An arginine juts from a helix in the middle of the site, with an aspartate a turn to one side and a phenylalanine and leucine a turn to the other. It belongs to a bacterial HEAT repeat domain-containing protein, and the binder is an antibody Fv. Every structure and every effect on binding here is computed rather than measured.

Target: MNPELKNLIDSFDSLDPKGQIRLLRALEELDAIEAYDQVRHWFLKTKDEKVKDEALKTLKSFDRKLQKVERQEARYSAKIARPIDNIDPFKSPYGSGRMQ

Starting Fv: VH: QVQLLESGGKLVKPGGSLRLSCAASGFTFSNYDMIWIRQAPGKGLEWISYISSDGSDTIYADSLMGRFTISRDNAKNSLYLQMNSLRTEDTAVYYCARRPSGSSGEFLSPENRGHWGQGTLVTVSS VL: DIVMTQSPLSLPVTPGEPASISCRSSQSSELSQILSLLEWYLQKPGQSPQLLIYLRRLRYSGVPDRFSGSGSGTDFTLKISRVEAEDAGVYYCMQSLDYRFTFGGGTKVEIK

Structure prediction before any mutation:
């Protein structure tokens, strides 16, 4: 576990809404995708509409980055793929045409 | 070492009641959400109920029609499932499992997921 | 309620060959798709289910790198690059939205 990321996350509940928005933006800038479930939790629980909007923005950014990586890896895997050793965690969400 | 141990499964008649327990050890029980899952013989997994770490929120699968109640006693490190108006289709192995709570940092640690008990068998038969 | 449709129902595999298991969510809105969590489990005969993949693609501790998860939106895939005898069992996907949980129907992987 990244202790700096954990310290950031642990501070969220003690921040005012403006600080919470800044923390969410920092998670997005860091591409801290491992925090997806944590940001989802904050989105579901927050009563502040601006924090809720920012959390959704962060989740959408994480999801777009995951989709982009999967598309890029599908194209790369198609160029150099071998049938049994194409074990890349960044697989295409489009169900790679080579495997199907 | 994280351990979850279900108990209380036995043979009961339709219309009867039964209380299952899940004893937790090796972790701070009050920091985790908990769920019950069941598996009928030869069938797949079915989620039953959820309870938040402090017990303030509970959610049930619609299929239970209000017959089951989830509860917890954090002082005793125990999770419970009260089952009433039992039917033959409730025959299953019942598992408890822990889930990450909304506590800071709980979602970052992968070991906060994936811990299930061994199951306890409930048989509902005439 | 979410329905998770899993395919195939049964998957006989020759050792050393790849395996692929699909899971489709009935979720139709972009918001619910973004909010959902997806996990993959293996239940070996006589055992409790064990976690393989969480957050759609992250391997749980101790899970071999021959297991990989992918997908987003409504369509998710678990792949095993080279199936081994110990991989036999029933695989389940599970989706969570708003602290409700839905399992797929299961895929029985059998070693031929």
């Amino acid at each position: 576990m990244n202790p700096e990321l954990k310290n950031l996350i642990d501070s969220f509940d003690s921040l005012d809404p403006k600080g919470q928005i800044r923390l969410l933006r920092a998670l997005e800038e860091l591409d801290a995708i491992e925090a997806y479930d944590q940001v989802r939790h904050w989105f579901l629980k927050t009563k502040d509409e601006k924090v809720k909007d920012e959390a959704l923005k962060t989740l959408k950014s994480f999801d777009r980055k995951l989709q982009k990586v999967e598309r890029q890896e599908a194209r790369y895997s198609a160029k150099i793929a071998r049938p049994i050793d194409n074990i890349d965690p960044f697989k295409s969400p489009y169900g790679s045409g080579r495997m199907q | 070492q994280v351990q979850l141990l279900e108990s209380g499964g036995k043979l009961v008649k339709p219309g009867g009641s039964l209380r299952l327990s899940c004893a937790a050890s090796g972790f701070t029980f009050s920091n985790y959400d908990m769920i019950w899952i069941r598996q009928a013989p030869g069938k797949g997994l079915e989620w039953i109920s959820y309870i938040s770490s402090d017990g303030s929120d509970t959610i049930y699968a619609d299929s239970l029609m209000g017959r089951f109640t989830i509860s917890r006693d954090n002082a005793k490190n125990s999770l419970y499932l009260q089952m009433n108006s039992l039917r033959t289709e409730d025959t299953a192995v019942y598992y408890c499992a822990r889930r990450p709570s909304g506590s800071s940092g709980e979602f970052l640690s992968p070991e906060n997921r994936g811990h299930w008990g061994q199951g306890t068998l409930v048989t509902v038969s005439s | 309620d979410i329905v998770m449709t899993q395919s195939p129902l049964s998957l006989p595999v020759t050792p050393g060959e790849p395996a692929s298991i699909s899971c489709r969510s009935s979720q139709s809105s972009e918001l619910s798709q973004i909010l959902s969590l997806l996990e993959w489990y293996l239940q070996k005969p006589g055992q409790s289910p064990q976690l393989l993949i969480y957050l759609r693609r992250l391997r749980y501790s101790g899970v071999p790198d021959r297991f990989s998860g992918s997908g987003s939106g409504t369509d998710f895939t678990l792949k095993i690059s080279r199936v081994e005898a110990e991989d036999a069992g029933v695989y389940y996907c599970m989706q969570s939205l708003d602290y409700r949980f839905t399992f797929g129907g299961g895929t029985k992987v059998e070693i031929k």

Numbering runs sequentially along each chain. Binder residues carry HC or LC for the heavy or light chain; all others are the target's. That arginine is Arg40.

## Trial 1: LC 34 and 56

After LC I34Y + LC R56S, the binder is predicted to lose much of its affinity relative to the starting baseline. LC Ile34 in CDR-L1 lies against Leu59, Lys60 and Asp63, with a backbone hydrogen bond to Tyr36, while LC Arg56 in CDR-L2 forms a salt bridge with Asp63. The variant cannot be placed reliably. Tyrosine may crowd the site and serine cannot keep the bridge, but either could be responsible.

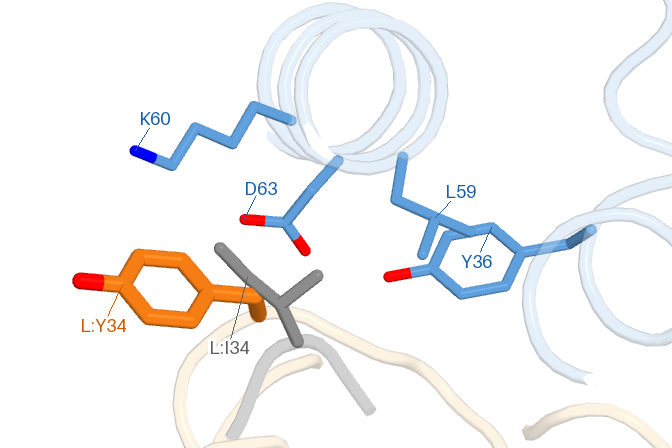
LC I34Y laid onto the earlier pose near Tyr36, Leu59, Lys60 and Asp63, with the old side chain gray, the new orange and target residues blue. Here and below, any dashes link polar atoms that lie close in one sampled model; the text follows the consensus of the predictions, so the two can differ.

## Trial 2: HC 105 and LC 57

HC G105I + LC R57E is expected to impair binding severely. HC Gly105 in CDR-H3 skims Lys6, Ile9, Asp10 and Gln38, perhaps leaving no room for isoleucine. LC Arg57 rests on Leu66 and Phe90 and pairs with Glu70, which glutamate could repel. Without a dependable new structure, both explanations are inferences.

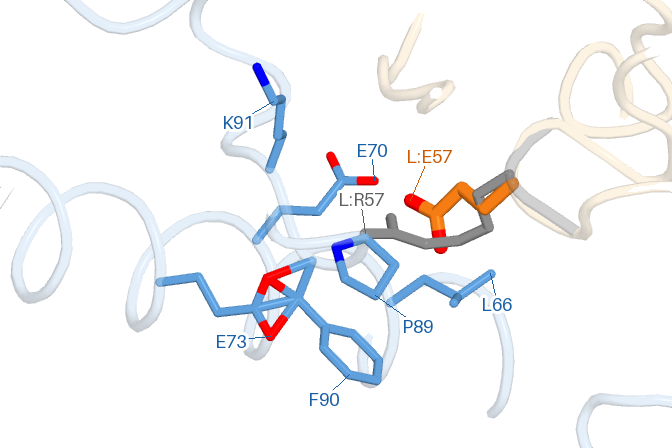
LC R57E laid onto the earlier pose near Leu66, Glu70, Glu73 and Phe90.

## Trial 3: LC 101

According to the prediction, LC F101H binds far worse than the baseline. LC Phe101 in CDR-L3 has no stable target contact, and the variant's placement is uncertain, so contacts do not explain this. The ring may support the antibody's own loops.

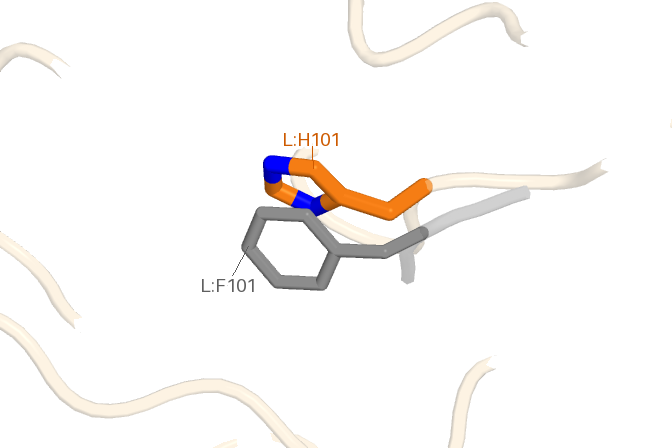
LC F101H, with no target residue near enough to draw.

## Trial 4: HC 108

HC L108K seems to hurt modelled binding. HC Leu108 in CDR-H3 nestles among Leu5, Lys6, Ile9, Glu34 and Ala35. Where lysine settles is unclear, but its charge probably suits this largely aliphatic patch poorly.

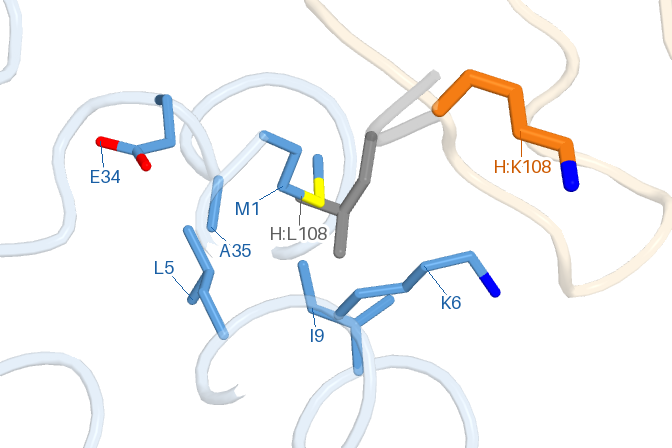
HC L108K beside Met1, Leu5, Lys6, Ile9, Glu34 and Ala35.

## Trial 5: LC 37

LC L37F is predicted to disfavor complex formation. LC Leu37 in CDR-L1 lies against Asp37 and Arg40, where a rigid ring may be too bulky, though no reliable structure confirms this.

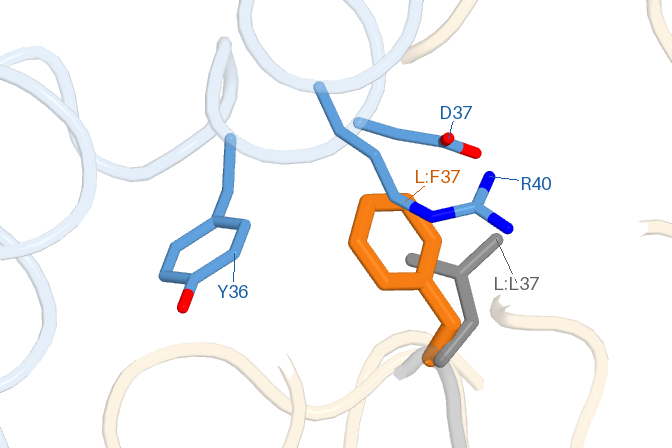
LC L37F laid onto the earlier pose near Tyr36, Asp37 and Arg40.

## Trial 6: LC 30

Computed affinity after LC E30S stands below the baseline's. LC Glu30 only grazes Lys60, and the serine's contacts are unresolved. Losing a longer-range charge attraction is one possible reason.

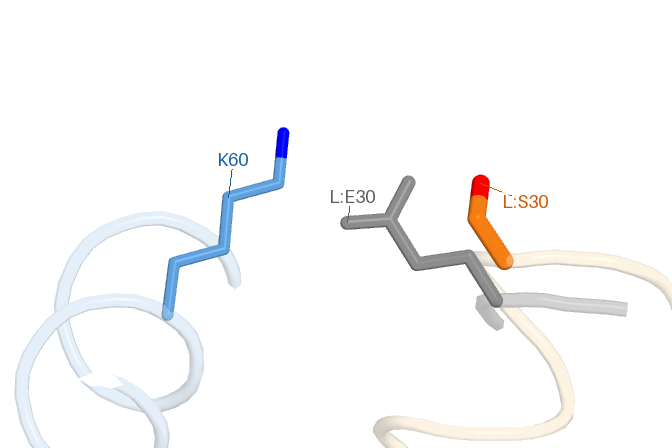
LC E30S beside Lys60.

## Trial 7: HC 102 and LC 57

After HC G102N + LC R57K, we expect a loss in affinity. HC Gly102 brushes Gln38 and His41, where asparagine might not fit. Lysine keeps the charge LC Arg57 offers Glu70, but lacks its reach and flat guanidinium group. The new arrangement is uncertain, and the effects cannot be separated.

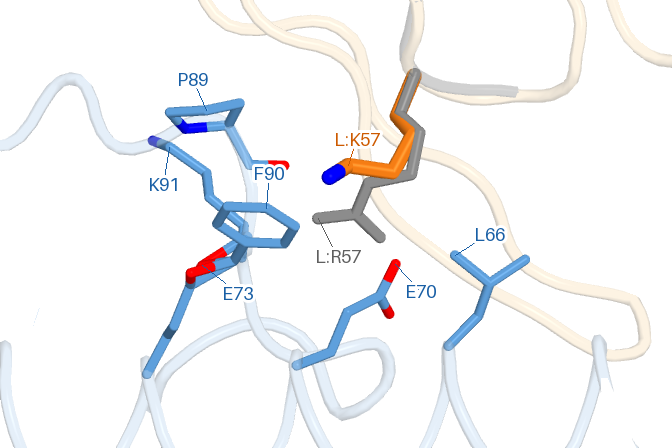
LC R57K laid onto the earlier pose near Leu66, Glu70, Glu73 and Phe90.

## Trial 8: HC 104 and LC 57

HC S104Y + LC R57W probably impairs binding, as modelled. HC Ser104 sits against Asp10, where tyrosine needs more space, and tryptophan forfeits the bridge from LC Arg57 to Glu70. Either could matter; neither ring can be placed with confidence.

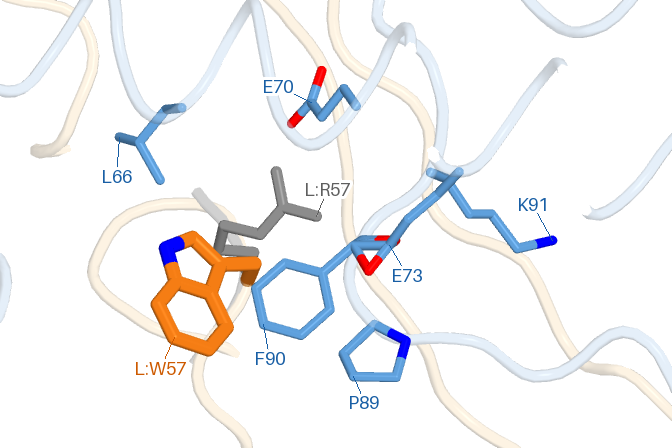
LC R57W laid onto the earlier pose near Leu66, Glu70, Glu73 and Phe90.

## Trial 9: LC 31

According to the prediction, LC L31V binds about as well as the baseline, which is retained. LC Leu31 touches Phe43 and Leu56; the shorter valine keeps only Phe43. The pose shifts, HC Phe107 trades Asp37 and His41 for Lys6 and Ile9, and HC Leu108 leaves Ile9. The Leu56 contact looks dispensable.

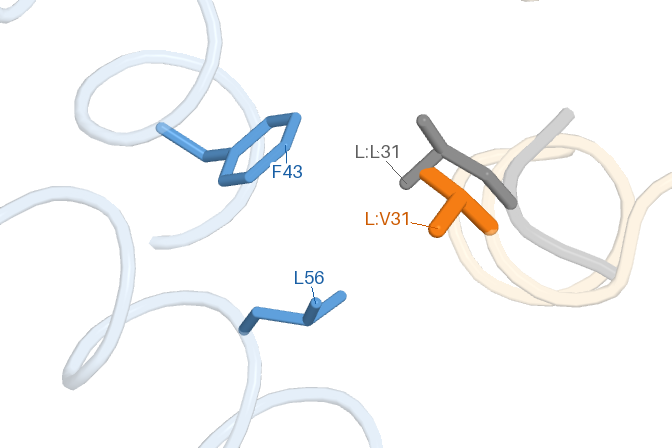
LC L31V beside Phe43 and Leu56.

## Trial 10: HC 101 and LC 58

HC S101Y + LC L58F seems to help predicted binding, and becomes the baseline. Neither original residue holds a steady contact. Now HC Tyr101 in CDR-H3 leans on His41, and LC Phe58 in CDR-L2 meets Ile33, Leu66 and Phe90.

The pose shifts, bringing LC Ser96, LC Leu97 and LC Asp98 into hydrogen bonds with Arg40, while HC Phe107 leaves Asp37 and His41, and HC Leu108 leaves Lys6. The rings plausibly cover surface the smaller residues missed, though neither can take the credit alone.

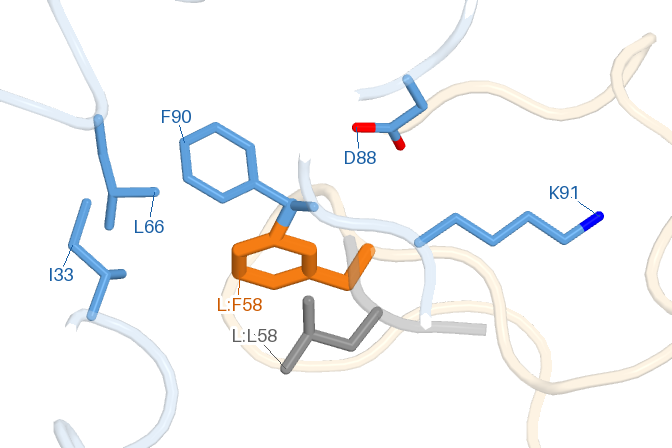
LC L58F near Ile33, Leu66 and Phe90.

## Trial 11: HC 113 and LC 99

HC R113K + LC Y99W is expected to leave complex formation essentially unaffected, and is not kept. Lysine loses the salt bridge from HC Arg113 to Asp37. Tryptophan retains LC Tyr99's packing against Leu44 and Lys45 but loses His41, hydrogen bond included. LC Leu31 picks up Leu56, so gains may offset losses.

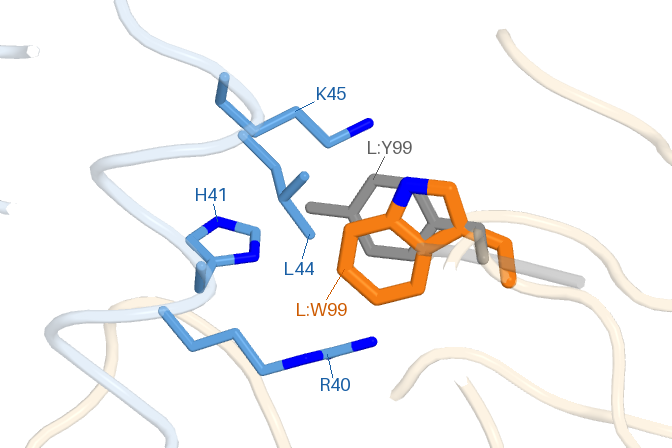
LC Y99W beside Arg40, His41, Leu44 and Lys45.

## Trial 12: HC 113

Predicted affinity after HC R113H falls below the baseline's. The Asp37 bridge dwindles to a glancing contact, and the backbone hydrogen bonds linking LC Leu97 and LC Asp98 to Arg40 disappear. Since lysine also lost the bridge with no net penalty in its pair, the disturbance around Arg40 may be the better explanation.

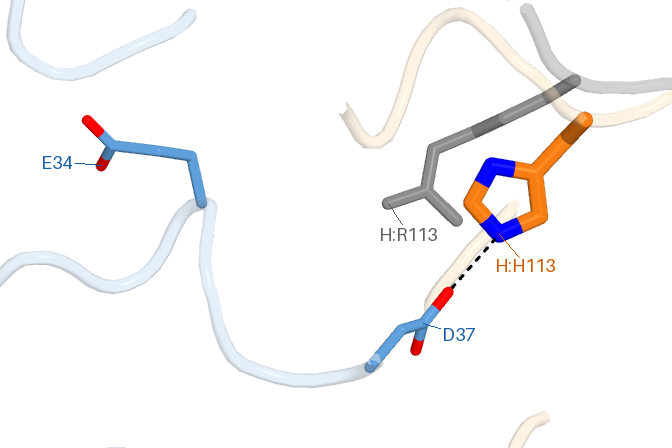
HC R113H beside Glu34 and Asp37.

## Trial 13: LC 56

After LC R56Q, the binder shows a large computed loss in affinity. The salt bridge to Asp63 goes, glutamine finds no lasting partner, and the Fv binds in a different pose. This charge pair probably anchors the orientation, consistent with the serine variant in trial 1.

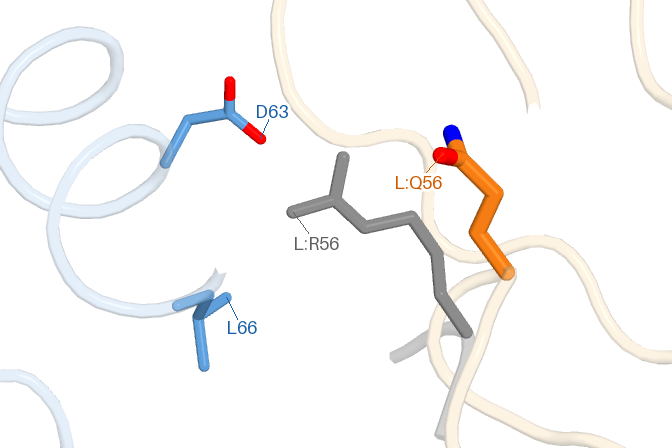
LC R56Q beside Asp63 and Leu66.

## Trial 14: LC 96

LC S96D is predicted to improve binding, and joins the baseline. LC Ser96 in CDR-L3 already hydrogen-bonds to Arg40; aspartate keeps the backbone bond and turns the side-chain bond into a salt bridge. A carboxylate is a natural partner for guanidinium, which likely explains the gain. Elsewhere, HC Tyr50 bonds to Lys45, LC Leu35 packs against Arg40 and LC Leu37 against Tyr36, though LC Asp98 releases Arg40.

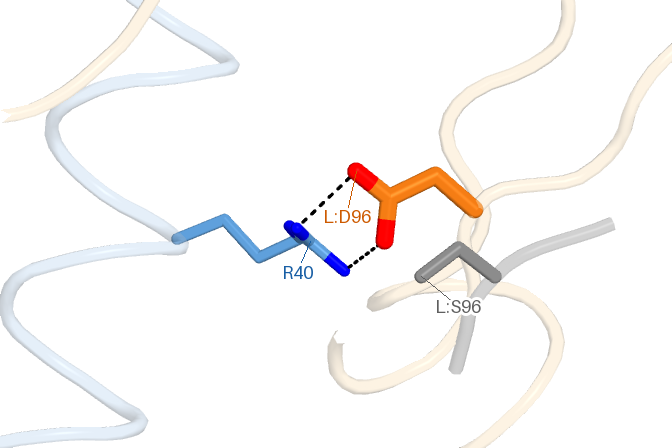
LC S96D beside Arg40.

## Trial 15: LC 96 again

According to the prediction, LC D96N binds worse than the baseline. Asparagine has nearly the same shape and keeps the backbone bond, but the Arg40 salt bridge reverts to a hydrogen bond. LC Ile34 loses its packing against Asp63, as does LC Leu35 against Arg40. With both neutral residues trailing aspartate, charge seems to be what counts.

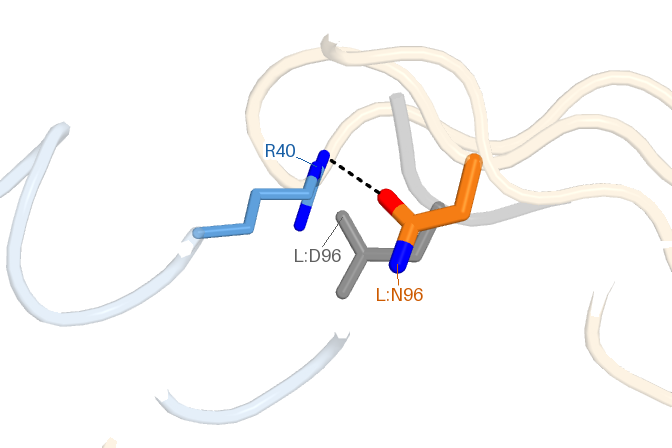
LC D96N beside Arg40.

## Trial 16: HC 102 and 108

HC G102E + HC L108Y appears to hurt computed binding. Glutamate loses HC Gly102's backbone hydrogen bond to Gln38. Tyrosine keeps Met1 and bonds to the Glu34 backbone, but gives up HC Leu108's packing against Leu5, Ile9, Glu34 and Ala35. HC Gly105 also releases Asp10, suggesting that one or both bulkier residues unseat CDR-H3.

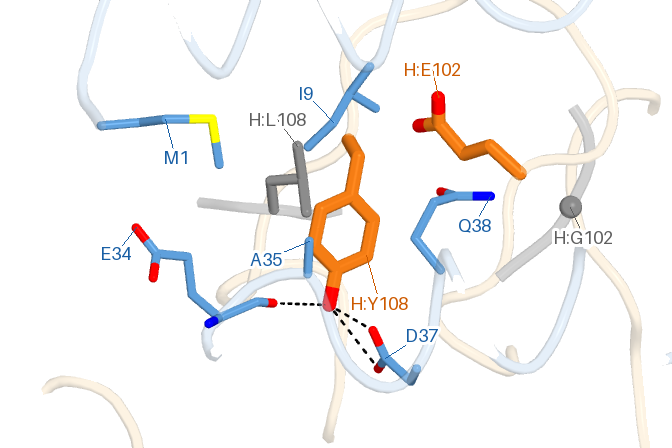
HC G102E + HC L108Y near Met1, Ile9, Glu34, Ala35, Asp37 and Gln38, with the old binder laid onto the new pose.

## Trial 17: HC 33 and LC 55

HC D33H + LC L55I likely leaves modelled complex formation about the same, so the baseline stays. HC residue 33 only brushes His41 in either form. LC Leu55 lies on Tyr36 and Asp37, and isoleucine exchanges Asp37 for Glu34. HC Tyr50 loses its bond to Lys45, but new packing, such as HC Leu108 against Lys6, may compensate.

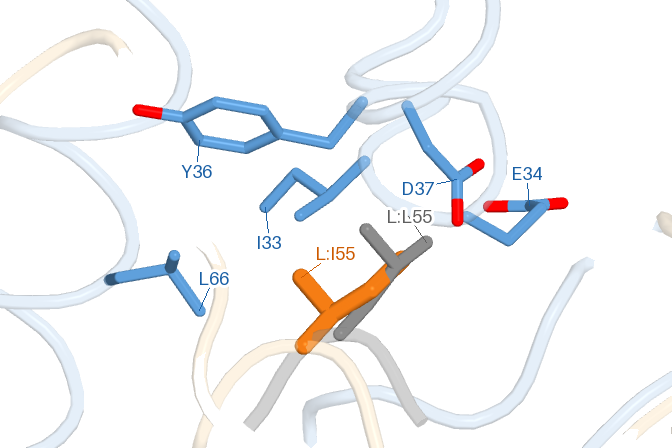
LC L55I beside Ile33, Glu34, Tyr36, Asp37 and Leu66.

## Trial 18: HC 105 and LC 34

Expected affinity after HC G105R + LC I34T stands below the baseline's. Arginine barely reaches Asp10 despite its opposite charge, and HC Gly105's backbone bond there is lost. Threonine keeps Tyr36 and Leu59 but drops LC Ile34's contacts with Lys60 and Asp63. The pose shifts, pulling HC Leu108 off Ile9 and Ala35; either mutation could be the cause.

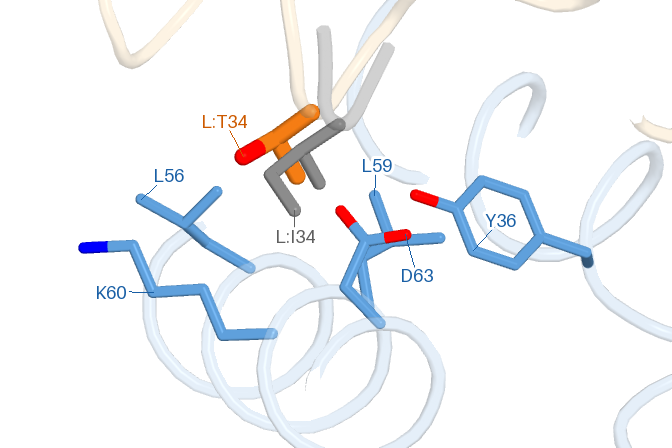
LC I34T beside Tyr36, Leu56, Leu59, Lys60 and Asp63.

## What the target wants

The best design carries HC S101Y + LC L58F + LC S96D. Its interface is confidently modelled, and it is predicted to bind far better than the start.

Final Fv: VH: QVQLLESGGKLVKPGGSLRLSCAASGFTFSNYDMIWIRQAPGKGLEWISYISSDGSDTIYADSLMGRFTISRDNAKNSLYLQMNSLRTEDTAVYYCARRPYGSSGEFLSPENRGHWGQGTLVTVSS VL: DIVMTQSPLSLPVTPGEPASISCRSSQSSELSQILSLLEWYLQKPGQSPQLLIYLRRFRYSGVPDRFSGSGSGTDFTLKISRVEAEDAGVYYCMQDLDYRFTFGGGTKVEIK

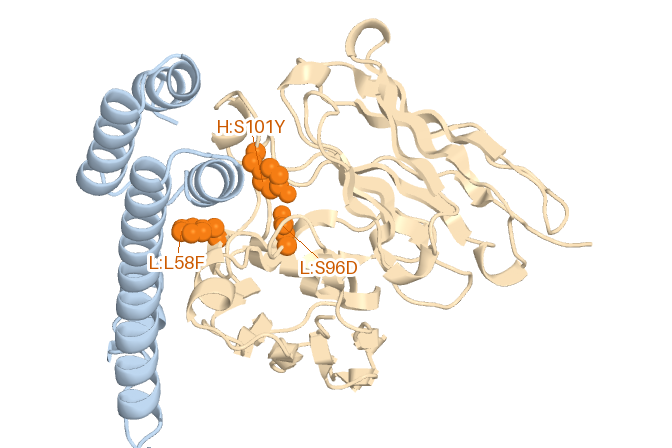
The final complex, target pale blue and binder pale orange, with side chains that differ from the start as orange spheres.

The predictions favor well-placed opposite charges, most clearly aspartate at LC 96 for Arg40 and arginine at LC 56 for Asp63. They favor leucine at HC 108 for the Leu5, Ile9 and Ala35 patch, and at LC 37 beside Arg40. Aromatics at HC 101 and LC 58, tested only together, add packing against His41 and against Ile33 and Leu66. Paired mutations also suggest, less firmly, keeping LC Ile34, LC Arg57 near the acidic Glu70 and Glu73, and the glycines at HC 102 and HC 105.

Conservative aliphatic swaps at LC 31 and LC 55 look tolerable. The predictions argue against neutralizing the key salt bridges, putting charge at HC 108 or histidine at HC 113, and adding bulk where the loops already lie close. They also favor keeping LC Glu30 and LC Phe101: little direct contact does not make a residue free to change.